# Tuning a minibinder against EngB

The target is the probable GTP-binding protein EngB from Bacillota: MFKVMSAEIVLSALRLNHMPTEGLPEIALIGRSNVGKSSLVNAMLGRRSLARISSSPGKTRLMNFYLINQEFYLVDVPGYGYAKFAQTERLELRKYLEVYLAKRNQLQLVVQLVDFRHPPSREDIIMHVLVRNSGVALKVVATKADKVARSQHQAHEKMLLEALRLHPGELIVTSASGKSGIDELWTHIADAFPDVLGGCSTIEQVEDTKGRN

The starting design is a 72-residue minibinder: DRQEAFDRNFDRLFQAALELTGMTPDELKAEMEEQGYSGLFEDRPQGISLFALLEFILANFDTEEFWDIVES

Backbone model:
């Protein structure tokens, strides 16, 4: 099982030439504001919140690069659906995100968060297709499943698969407190992208080491 | 090459939009600009952003037509 052994925020950037230069693989998280992306990031990195290099609240929206196990970056992309910000800021984010998806060779996987309670928004659909057009691998994570009655889960899952035209293996359903949803997400990442891998190799070595004395 | 694959996929979507609208490339770009979906990306086929194209399509066609273009 993959385990986060270390995680630290290294930088925040929007333009390609300000992003890390080591050539390490990247996994990007995207989603609408308020979809629960910050909670998912915290759960993926473990209980301890990390010191952030800086936030620039209200002035610019930047992608936050978290170096994981000294081996790859988890990239926290600003939430799309920011009606309260100036149109120029919204268009600038869209421009640089499209450039990131088209040109950033280190980007190996996009994880798109959608809210399990509702059909995807227009912004969700546009962003989904943008990622599909880039050819980057895509997983969709439906958040907040604990807010939906268990008897309704199959209907909501079917609705999301149809609305985003997903194959069944492309959707992961998570709850706010779901340890299994986080472990499942890391397992899918490790299995699908062994070359993101210092992590896959590290997972196997860590498990082997723990099992041997 | 990611950029080359992106550009080929963009061109496919753009051609499908032309077929659905019955417009020439110049007519489609002019209509997008008139509706405010302009954006100059000199390193893109046709000189427009994929965001602008997708917003235009979603604003002007129903959900099934949108996906017909996307999955063409």
């Amino acid at each position: 099982m993959f385990k986060v052994m270390s995680a630290e925020i290294v930088l925040s950037a929007l333009r390609l030439n300000h992003m890390p230069t080591e050539g390490l693989p990247e996994i990007a998280l995207i989603g609408r504001s308020n979809v629960g992306k910050s909670s998912l990031v915290n759960a993926m990195l473990g209980r301890r919140s990390l010191a952030r290099i800086s936030s620039s609240p209200g002035k610019t929206r930047l992608m936050n690069f978290y170096l994981i196990n000294q081996e790859f970056y988890l990239v926290d992309v600003p939430g799309y659906g920011y009606a309260k910000f100036a149109q120029t800021e919204r268009l600038e984010l869209r421009k640089y995100l499209e450039v990131y998806l088209a040109k950033r060779n280190q980007l190996q996987l996009v994880v798109q968060l959608v809210d399990f309670r509702h059909p995807p928004s227009r912004e969700d659909i546009i962003m989904h297709v943008l990622v599909r057009n880039s050819g980057v691998a895509l997983k969709v994570v439906a958040t907040k499943a604990d807010k939906v009655a268990r008897s309704q889960h199959q209907a909501h899952e079917k609705m999301l698969l149809e609305a985003l035209r997903l194959h069944p293996g492309e959707l992961i359903v998570t709850s706010a407190s779901g340890k299994s949803g986080i472990d499942e997400l890391w397992t899918h990442i490790a299995d699908a992208f062994p070359d993101v891998l210092g992590g896959c190799s590290t997972i196997e070595q860590v498990e082997d080491t723990k099992g041997r004395n | 090459d990611r950029q080359e694959a992106f550009d080929r996929n963009f061109d496919r979507l753009f051609q499908a939009a032309l077929e659905l609208t019955g417009m020439t490339p110049d007519e489609l770009k002019a209509e997008m600009e008139e509706q405010g979906y302009s954006g100059l990306f000199e390193d893109r086929p046709q000189g427009i952003s994929l965001f602008a194209l997708l917003e235009f399509i979603l604003a002007n066609f129903d959900t099934e037509e949108f996906w017909d273009i996307v999955e063409s």

The site on EngB is mostly helical. Ile125, Ile126, Val129 and Leu130 form a hydrophobic patch, accompanied by Asn133, acidic Glu98 and basic Arg94, Lys103, Arg122 and Arg165. The stretch from Leu101 to Leu107 runs out of a helix into a loop. Every target residue named here is numbered 90 or higher, and lower numbers belong to the binder.

Each mutant is compared with the template, the best design so far. All structures and binding effects are computed, and would need experiments to confirm them.

1. Should we expect Phe41Met + Leu54Ile + Phe56Tyr to leave binding intact, or change it? In the binder, Phe41 rests on target Lys95, Leu54 meets Ile126 and Val129, and Phe56 has no lasting partner. Predicted binding changes for the better, and this mutant becomes the template. Met41 now lies against Glu98, Ile54 also reaches Leu130, and Tyr56 stays out of the interface. Elsewhere, binder Arg12 gains a hydrogen bond to Asn133, while Glu71 loses its salt bridge to Arg165. A snugger fit may explain the gain, but no single change can claim it.

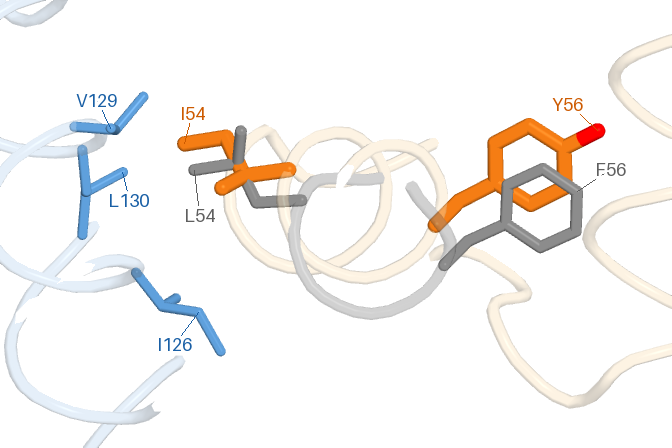
Leu54Ile and Phe56Tyr with target Ile126, Val129 and Leu130, showing old side chains in gray, new ones in orange and target residues in blue. Only one of the repeated predictions is pictured each time, with dashes for its possible hydrogen bonds; the text follows the consensus of the predictions, so the two can differ.

2. What does Leu13Val + Phe51Glu + Leu58Glu do to the strength of the complex? Leu13 touches target Asn133, Phe51 spreads across Arg94, Glu98, Ile126, Met127 and Leu130, and Leu58 sits against Arg122 and Ile126. The changes are predicted to weaken it severely, and no reliable bound arrangement emerges. Placing two carboxylates beside hydrophobic Ile126 may cost too much, since charges resist losing their water, though they need not be equally to blame.

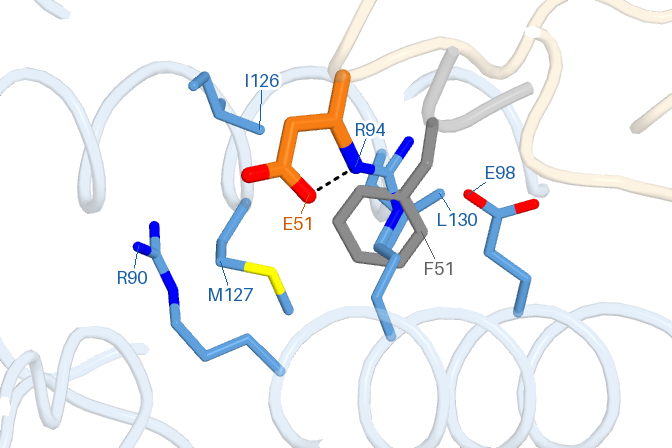
Phe51Glu with target Arg94, Glu98, Ile126, Met127 and Leu130.

3. Does Asn9Gly + Arg44Glu + Leu58Met improve binding, or is it a liability? Asn9 hydrogen-bonds to the backbone of target Asn133, Arg44 only grazes Glu98 and Ala102, and Leu58 contacts Arg122 and Ile126. Neither: the computed effect is neutral. Gly9 gives up the hydrogen bond and Glu44 finds no partner, while Met58 keeps leucine's contacts and adds Ile125. A flexible hydrophobic side chain seems an acceptable substitute there.

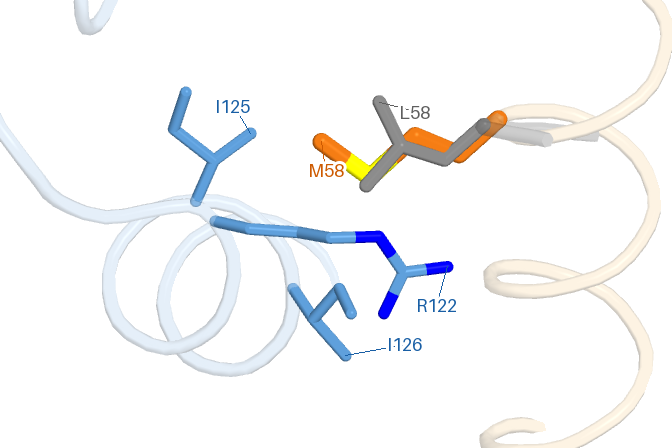
Leu58Met with target Arg122, Ile125 and Ile126.

4. Is Leu50Ala + Ile54Leu + Leu58Phe predicted to improve on the template? All sit in the binder's third helix, with Leu50 against target Leu130, Ile54 on Ile126, Val129 and Leu130, and Leu58 on Arg122 and Ile126. No, it comes out roughly equal. Ala50 and Leu54 both fall short of Leu130, while Phe58 extends to Ile125. The patch appears to accept several nonpolar shapes, although gains and losses could be cancelling.

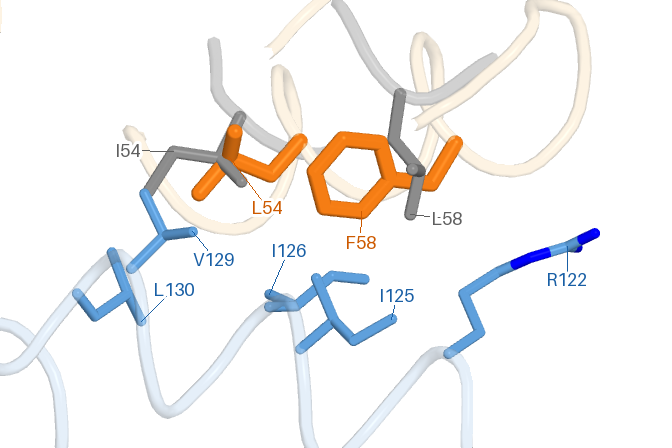
Leu58Phe and Ile54Leu with target Arg122, Ile125, Ile126, Val129 and Leu130.

5. Is Gln3Glu + Asp11Arg + Leu58Glu a gain or a loss for binding? Gln3 touches target Lys103 and shares a backbone hydrogen bond with Ala102, Asp11 is off the interface, and Leu58 covers Arg122 and Ile126. The prediction is a loss. Glu3 adds a salt bridge to Lys103 and Arg11 remains unengaged, but Glu58 only skims Arg122, Ile125 and Ile126. Lost hydrophobic packing at position 58 is a likely cause, and the nearby arginine supplies no salt bridge in return.

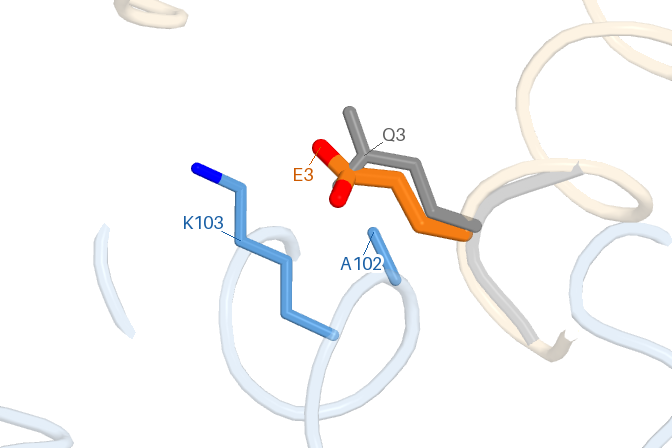
Gln3Glu with target Ala102 and Lys103.

6. Would Arg2Glu + Asn9Asp + Leu58Gln leave binding intact, or change it? Arg2, in the first helix, hydrogen-bonds to the target backbone at Leu101, Arg104 and Leu107. Asn9 bonds to Asn133, and Leu58 leans on Arg122 and Ile126. Predicted binding changes greatly for the worse, leaving no trustworthy model of the complex. Glutamate cannot donate hydrogen bonds to backbone carbonyls as arginine does, which is a plausible cause, though the other changes may contribute.

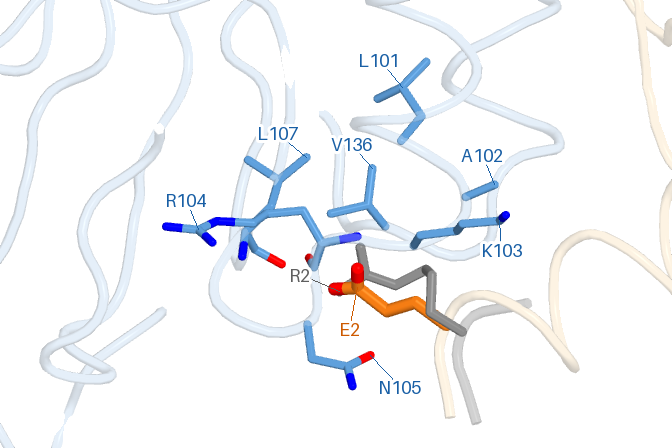
Arg2Glu, overlaid on the template's pose, with target Leu101 through Asn105, Leu107 and Val136.

7. What does Asp43Lys + Glu55Arg + Leu58Gln do to the strength of the complex? Asp43, in a binder loop, forms a salt bridge with target Lys103, Glu55 forms another with Arg94, and Leu58 meets Arg122 and Ile126. The modelled complex weakens. Both bridges disappear: Lys43 has no stable contact, and Arg55 sits near the like charge of Arg122. Gln58 retains its packing and hydrogen-bonds to Arg122. Reversing acidic charges that face a basic surface probably accounts for some of the loss.

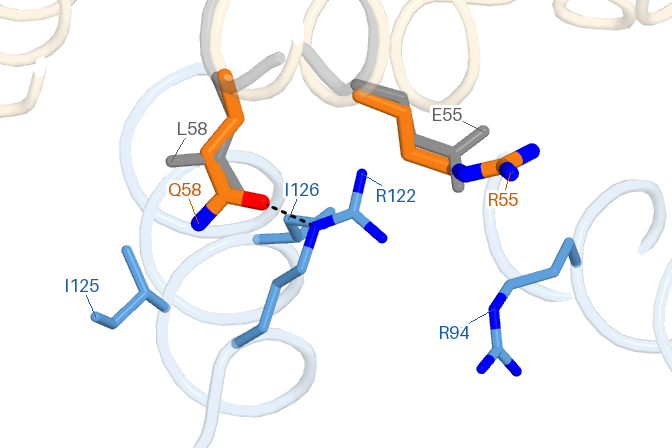
Leu58Gln and Glu55Arg with target Arg94, Arg122, Ile125 and Ile126.

8. Does Arg2Tyr + Ile54Lys + Glu71Ala improve binding, or is it a liability? Arg2 holds the target backbone around Arg104, Ile54 sits on the hydrophobic patch, and Glu71 pairs with target Arg132. It is predicted to be a serious liability, and the binder cannot be placed with any certainty. Each change is suspect: tyrosine cannot reproduce arginine's hydrogen bonding, lysine brings charge to a nonpolar surface, and alanine cannot form a salt bridge.

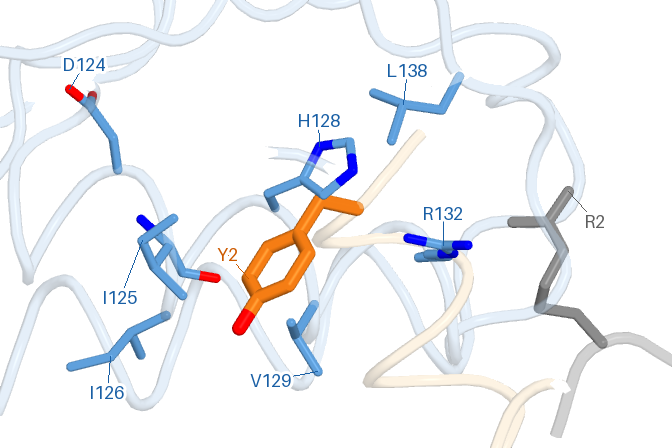
The Arg2Tyr mutant, overlaid on the template's pose, in a view including target Ile125, Ile126, Val129 and Arg132.

9. Is Asn9Arg + Asp43Arg + Glu55Asp expected to improve on the template? Asn9 bonds to the backbone of target Asn133, while Asp43 and Glu55 pair with Lys103 and Arg94, respectively. No, it is a predicted step backward. Arg9 preserves the backbone bond and Asp55 switches its salt bridge to Arg122, but Arg43 loses Lys103. That unreplaced pairing may be the main cost, although binder Arg2 and Arg12 also shed contacts.

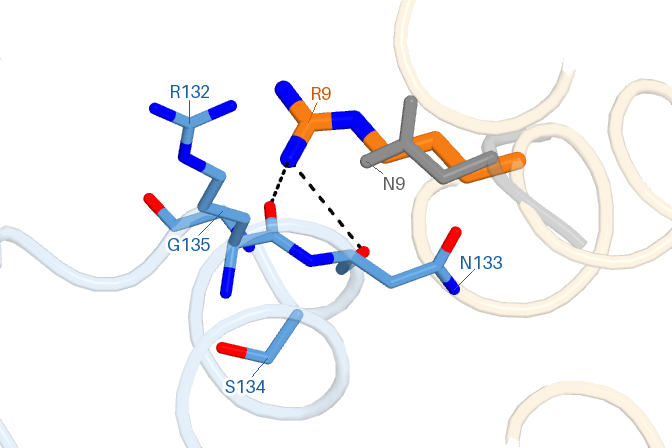
Asn9Arg with target Arg132, Asn133, Ser134 and Gly135.

10. Is Asp7Asn + Tyr56Phe + Thr63Glu a gain or a loss? Asp7 and Tyr56 make no persistent contact, and Thr63, in the fourth helix, just brushes target Arg165. By computation, it is a wash. Asn7 and Phe56 stay unengaged, while Glu63 forms a salt bridge with Arg165. An extra surface ion pair may be worth little, because water already solvates both partners well.

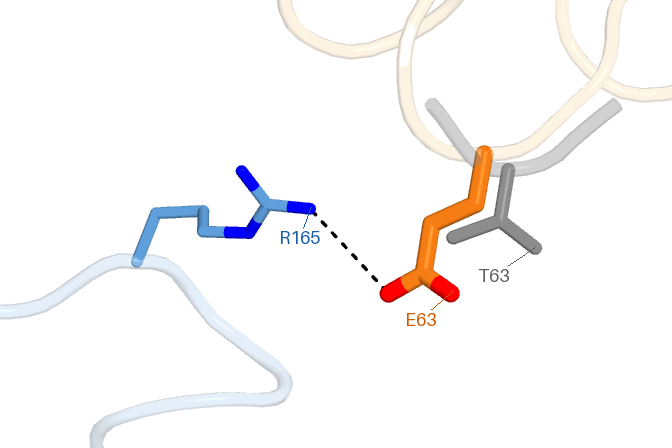
Thr63Glu with target Arg165.

11. Should Arg2Lys + Asn9Asp + Phe66Val leave binding intact, or change it? Arg2 bonds to the backbone of target Leu101, Arg104 and Leu107, Asn9 to that of Asn133, and Phe66 lies on Ile125 and Val129. Computed binding changes much for the worse. Lys2 and Asp9 lose those hydrogen bonds, and Val66 no longer reaches the patch. Lysine keeps the positive charge, so position 2 may need arginine's flat, branched guanidinium group, though the other losses cloud that inference.

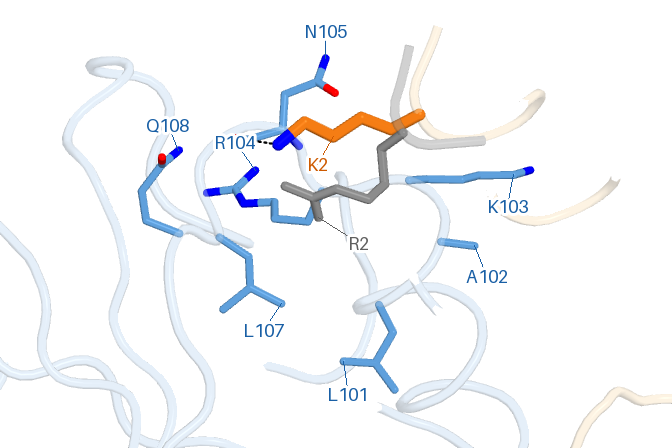
Arg2Lys with target Leu101 through Asn105, Leu107 and Gln108.

12. What does Phe6Val + Arg44Glu + Glu55Asp do to the strength of the complex? Phe6 contacts target Glu98, Ala102 and Ser134, Arg44 is at the fringe near Glu98, and Glu55 pairs with Arg94. Nothing notable is predicted. Val6 keeps Ala102 and Ser134, Glu44 sits near the like charge of Glu98, and Asp55 again bridges to Arg122. Since Asp55 is tolerated here, position 43 looks more likely to explain mutant 9.

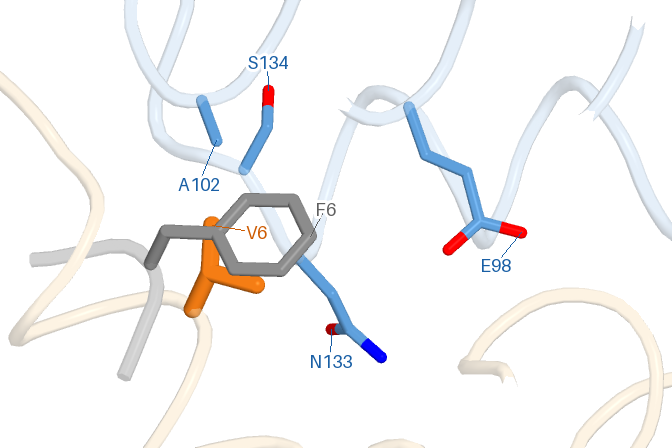
Phe6Val with target Glu98, Ala102, Asn133 and Ser134.

13. Does Leu13Ile + Phe51Glu + Glu71Asp help binding, or is it a liability? Leu13 touches target Asn133, Phe51 spans Arg94, Glu98 and the hydrophobic patch, and Glu71 pairs with Arg132. Neither: the prediction is neutral. Ile13 and Asp71 keep those partners. Glu51 loses Leu130 and lies near acidic Glu98, but still touches Ile126 and Met127 and gains a salt bridge to Arg94. This seems an even trade, and suggests that Glu51 alone does not explain mutant 2.

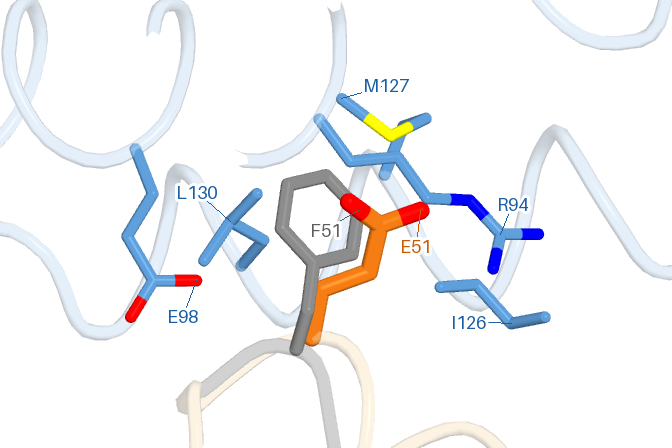
Phe51Glu among target Arg94, Glu98, Ile126, Met127 and Leu130.

14. Is Asp43Ala + Leu50Arg + Glu55Tyr predicted to beat the template? Asp43 and Glu55 pair with target Lys103 and Arg94, while Leu50 rests on Leu130 and makes a backbone hydrogen bond with Glu98. No, modelled binding takes a step backward. Arg50 keeps its contacts and adds a salt bridge to Glu98, but Ala43 disengages and Tyr55 retains only Ile126. The new bridge apparently fails to repay the loss of the acidic side chains.

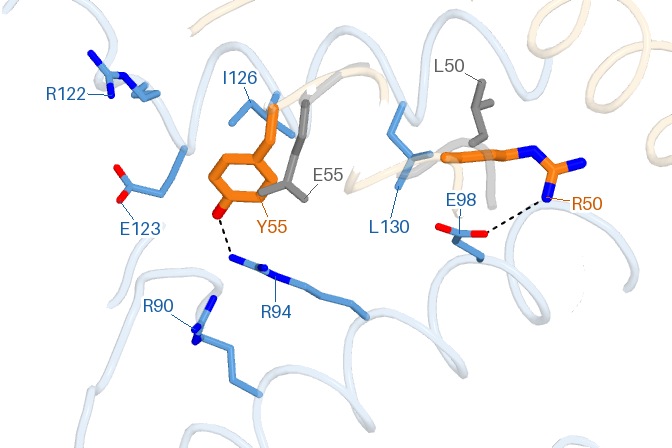
Leu50Arg and Glu55Tyr with target Arg94, Glu98, Arg122, Ile126 and Leu130.

15. Is Gln3Glu + Phe51Glu + Glu71Gln a gain or a loss? Gln3 meets target Ala102 and Lys103, Phe51 stretches from Arg94 to the hydrophobic patch, and Glu71 pairs with Arg132 while touching Arg165. It is a predicted gain, and this mutant becomes the template. Glu3 bridges to Lys103, giving up the backbone bond to Ala102, and Glu51 bridges to Arg94. Gln71 keeps only Arg165, and binder Val70 gains a backbone hydrogen bond with Asn133. Better charge matching may help, but both new glutamates also appear in mutants that bring no gain, so the credit belongs to the combination.

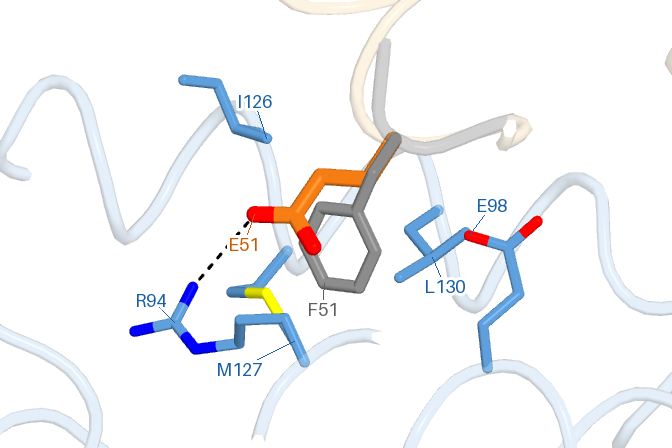
Phe51Glu shown beside target Arg94, Glu98, Ile126, Met127 and Leu130.

16. Should we expect Arg2Phe + Asn9Gln + Met41Asn to leave binding intact, or change it? Arg2 grips the target backbone around Arg104, Asn9 bonds to Asn133, and Met41 lies against Lys95 and Glu98. Predicted binding changes sharply for the worse, with no dependable complex to inspect. Phenylalanine's side chain has no hydrogen-bond donor, so losing arginine is again a likely cause, though it is not isolated.

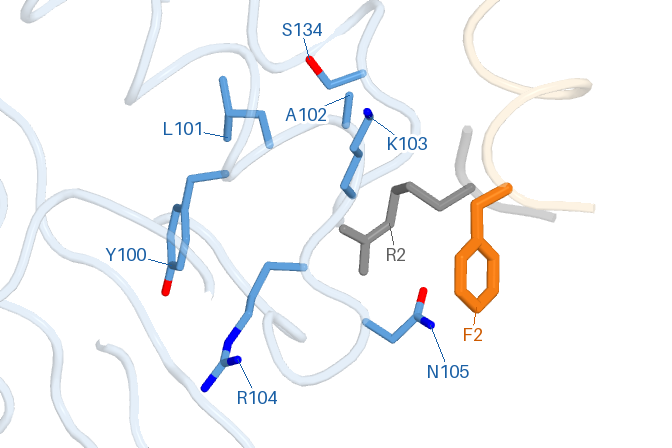
Arg2Phe, overlaid on the template's pose, with target Tyr100 through Asn105 and Ser134.

The best design is mutant 15, which is predicted to bind far better than the start. It carries Phe41Met + Leu54Ile + Phe56Tyr together with Gln3Glu + Phe51Glu + Glu71Gln: DREEAFDRNFDRLFQAALELTGMTPDELKAEMEEQGYSGLMEDRPQGISLEALIEYILANFDTEEFWDIVQS

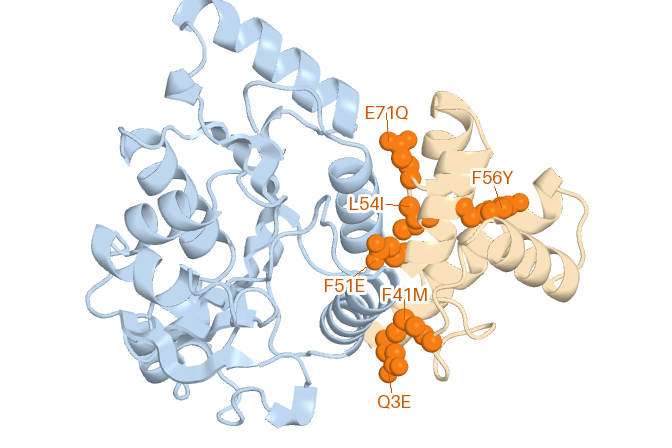
The final complex, with the target in pale blue, the binder in pale orange and side chains that differ from the start as orange spheres.

What does EngB want from a binder? The predictions favor arginine at binder position 2, hydrogen-bonded to the target backbone at Leu101, Arg104 and Leu107. Every mutant that replaces it fares far worse, even with lysine, although each carries other changes too. They also favor nonpolar side chains over the target's Ile125, Ile126, Val129 and Leu130, supplied by binder Leu50, Ile54, Leu58, Phe66, Trp67 and Val70. Shape has some latitude, with leucine tolerated at 54 and methionine or phenylalanine at 58.

Around that patch, the predictions favor acids facing the target's basic residues: Asp43 and Glu3 toward Lys103, Glu51 toward Arg94, and glutamate or aspartate at 55. The case for Asp43 is the most consistent, since every mutant lacking it loses ground. With the caution that no change is tested alone, they argue against replacing Arg2 or Asp43, shrinking Phe66, putting positive charge at 54 or 55, and placing glutamate or glutamine at 58.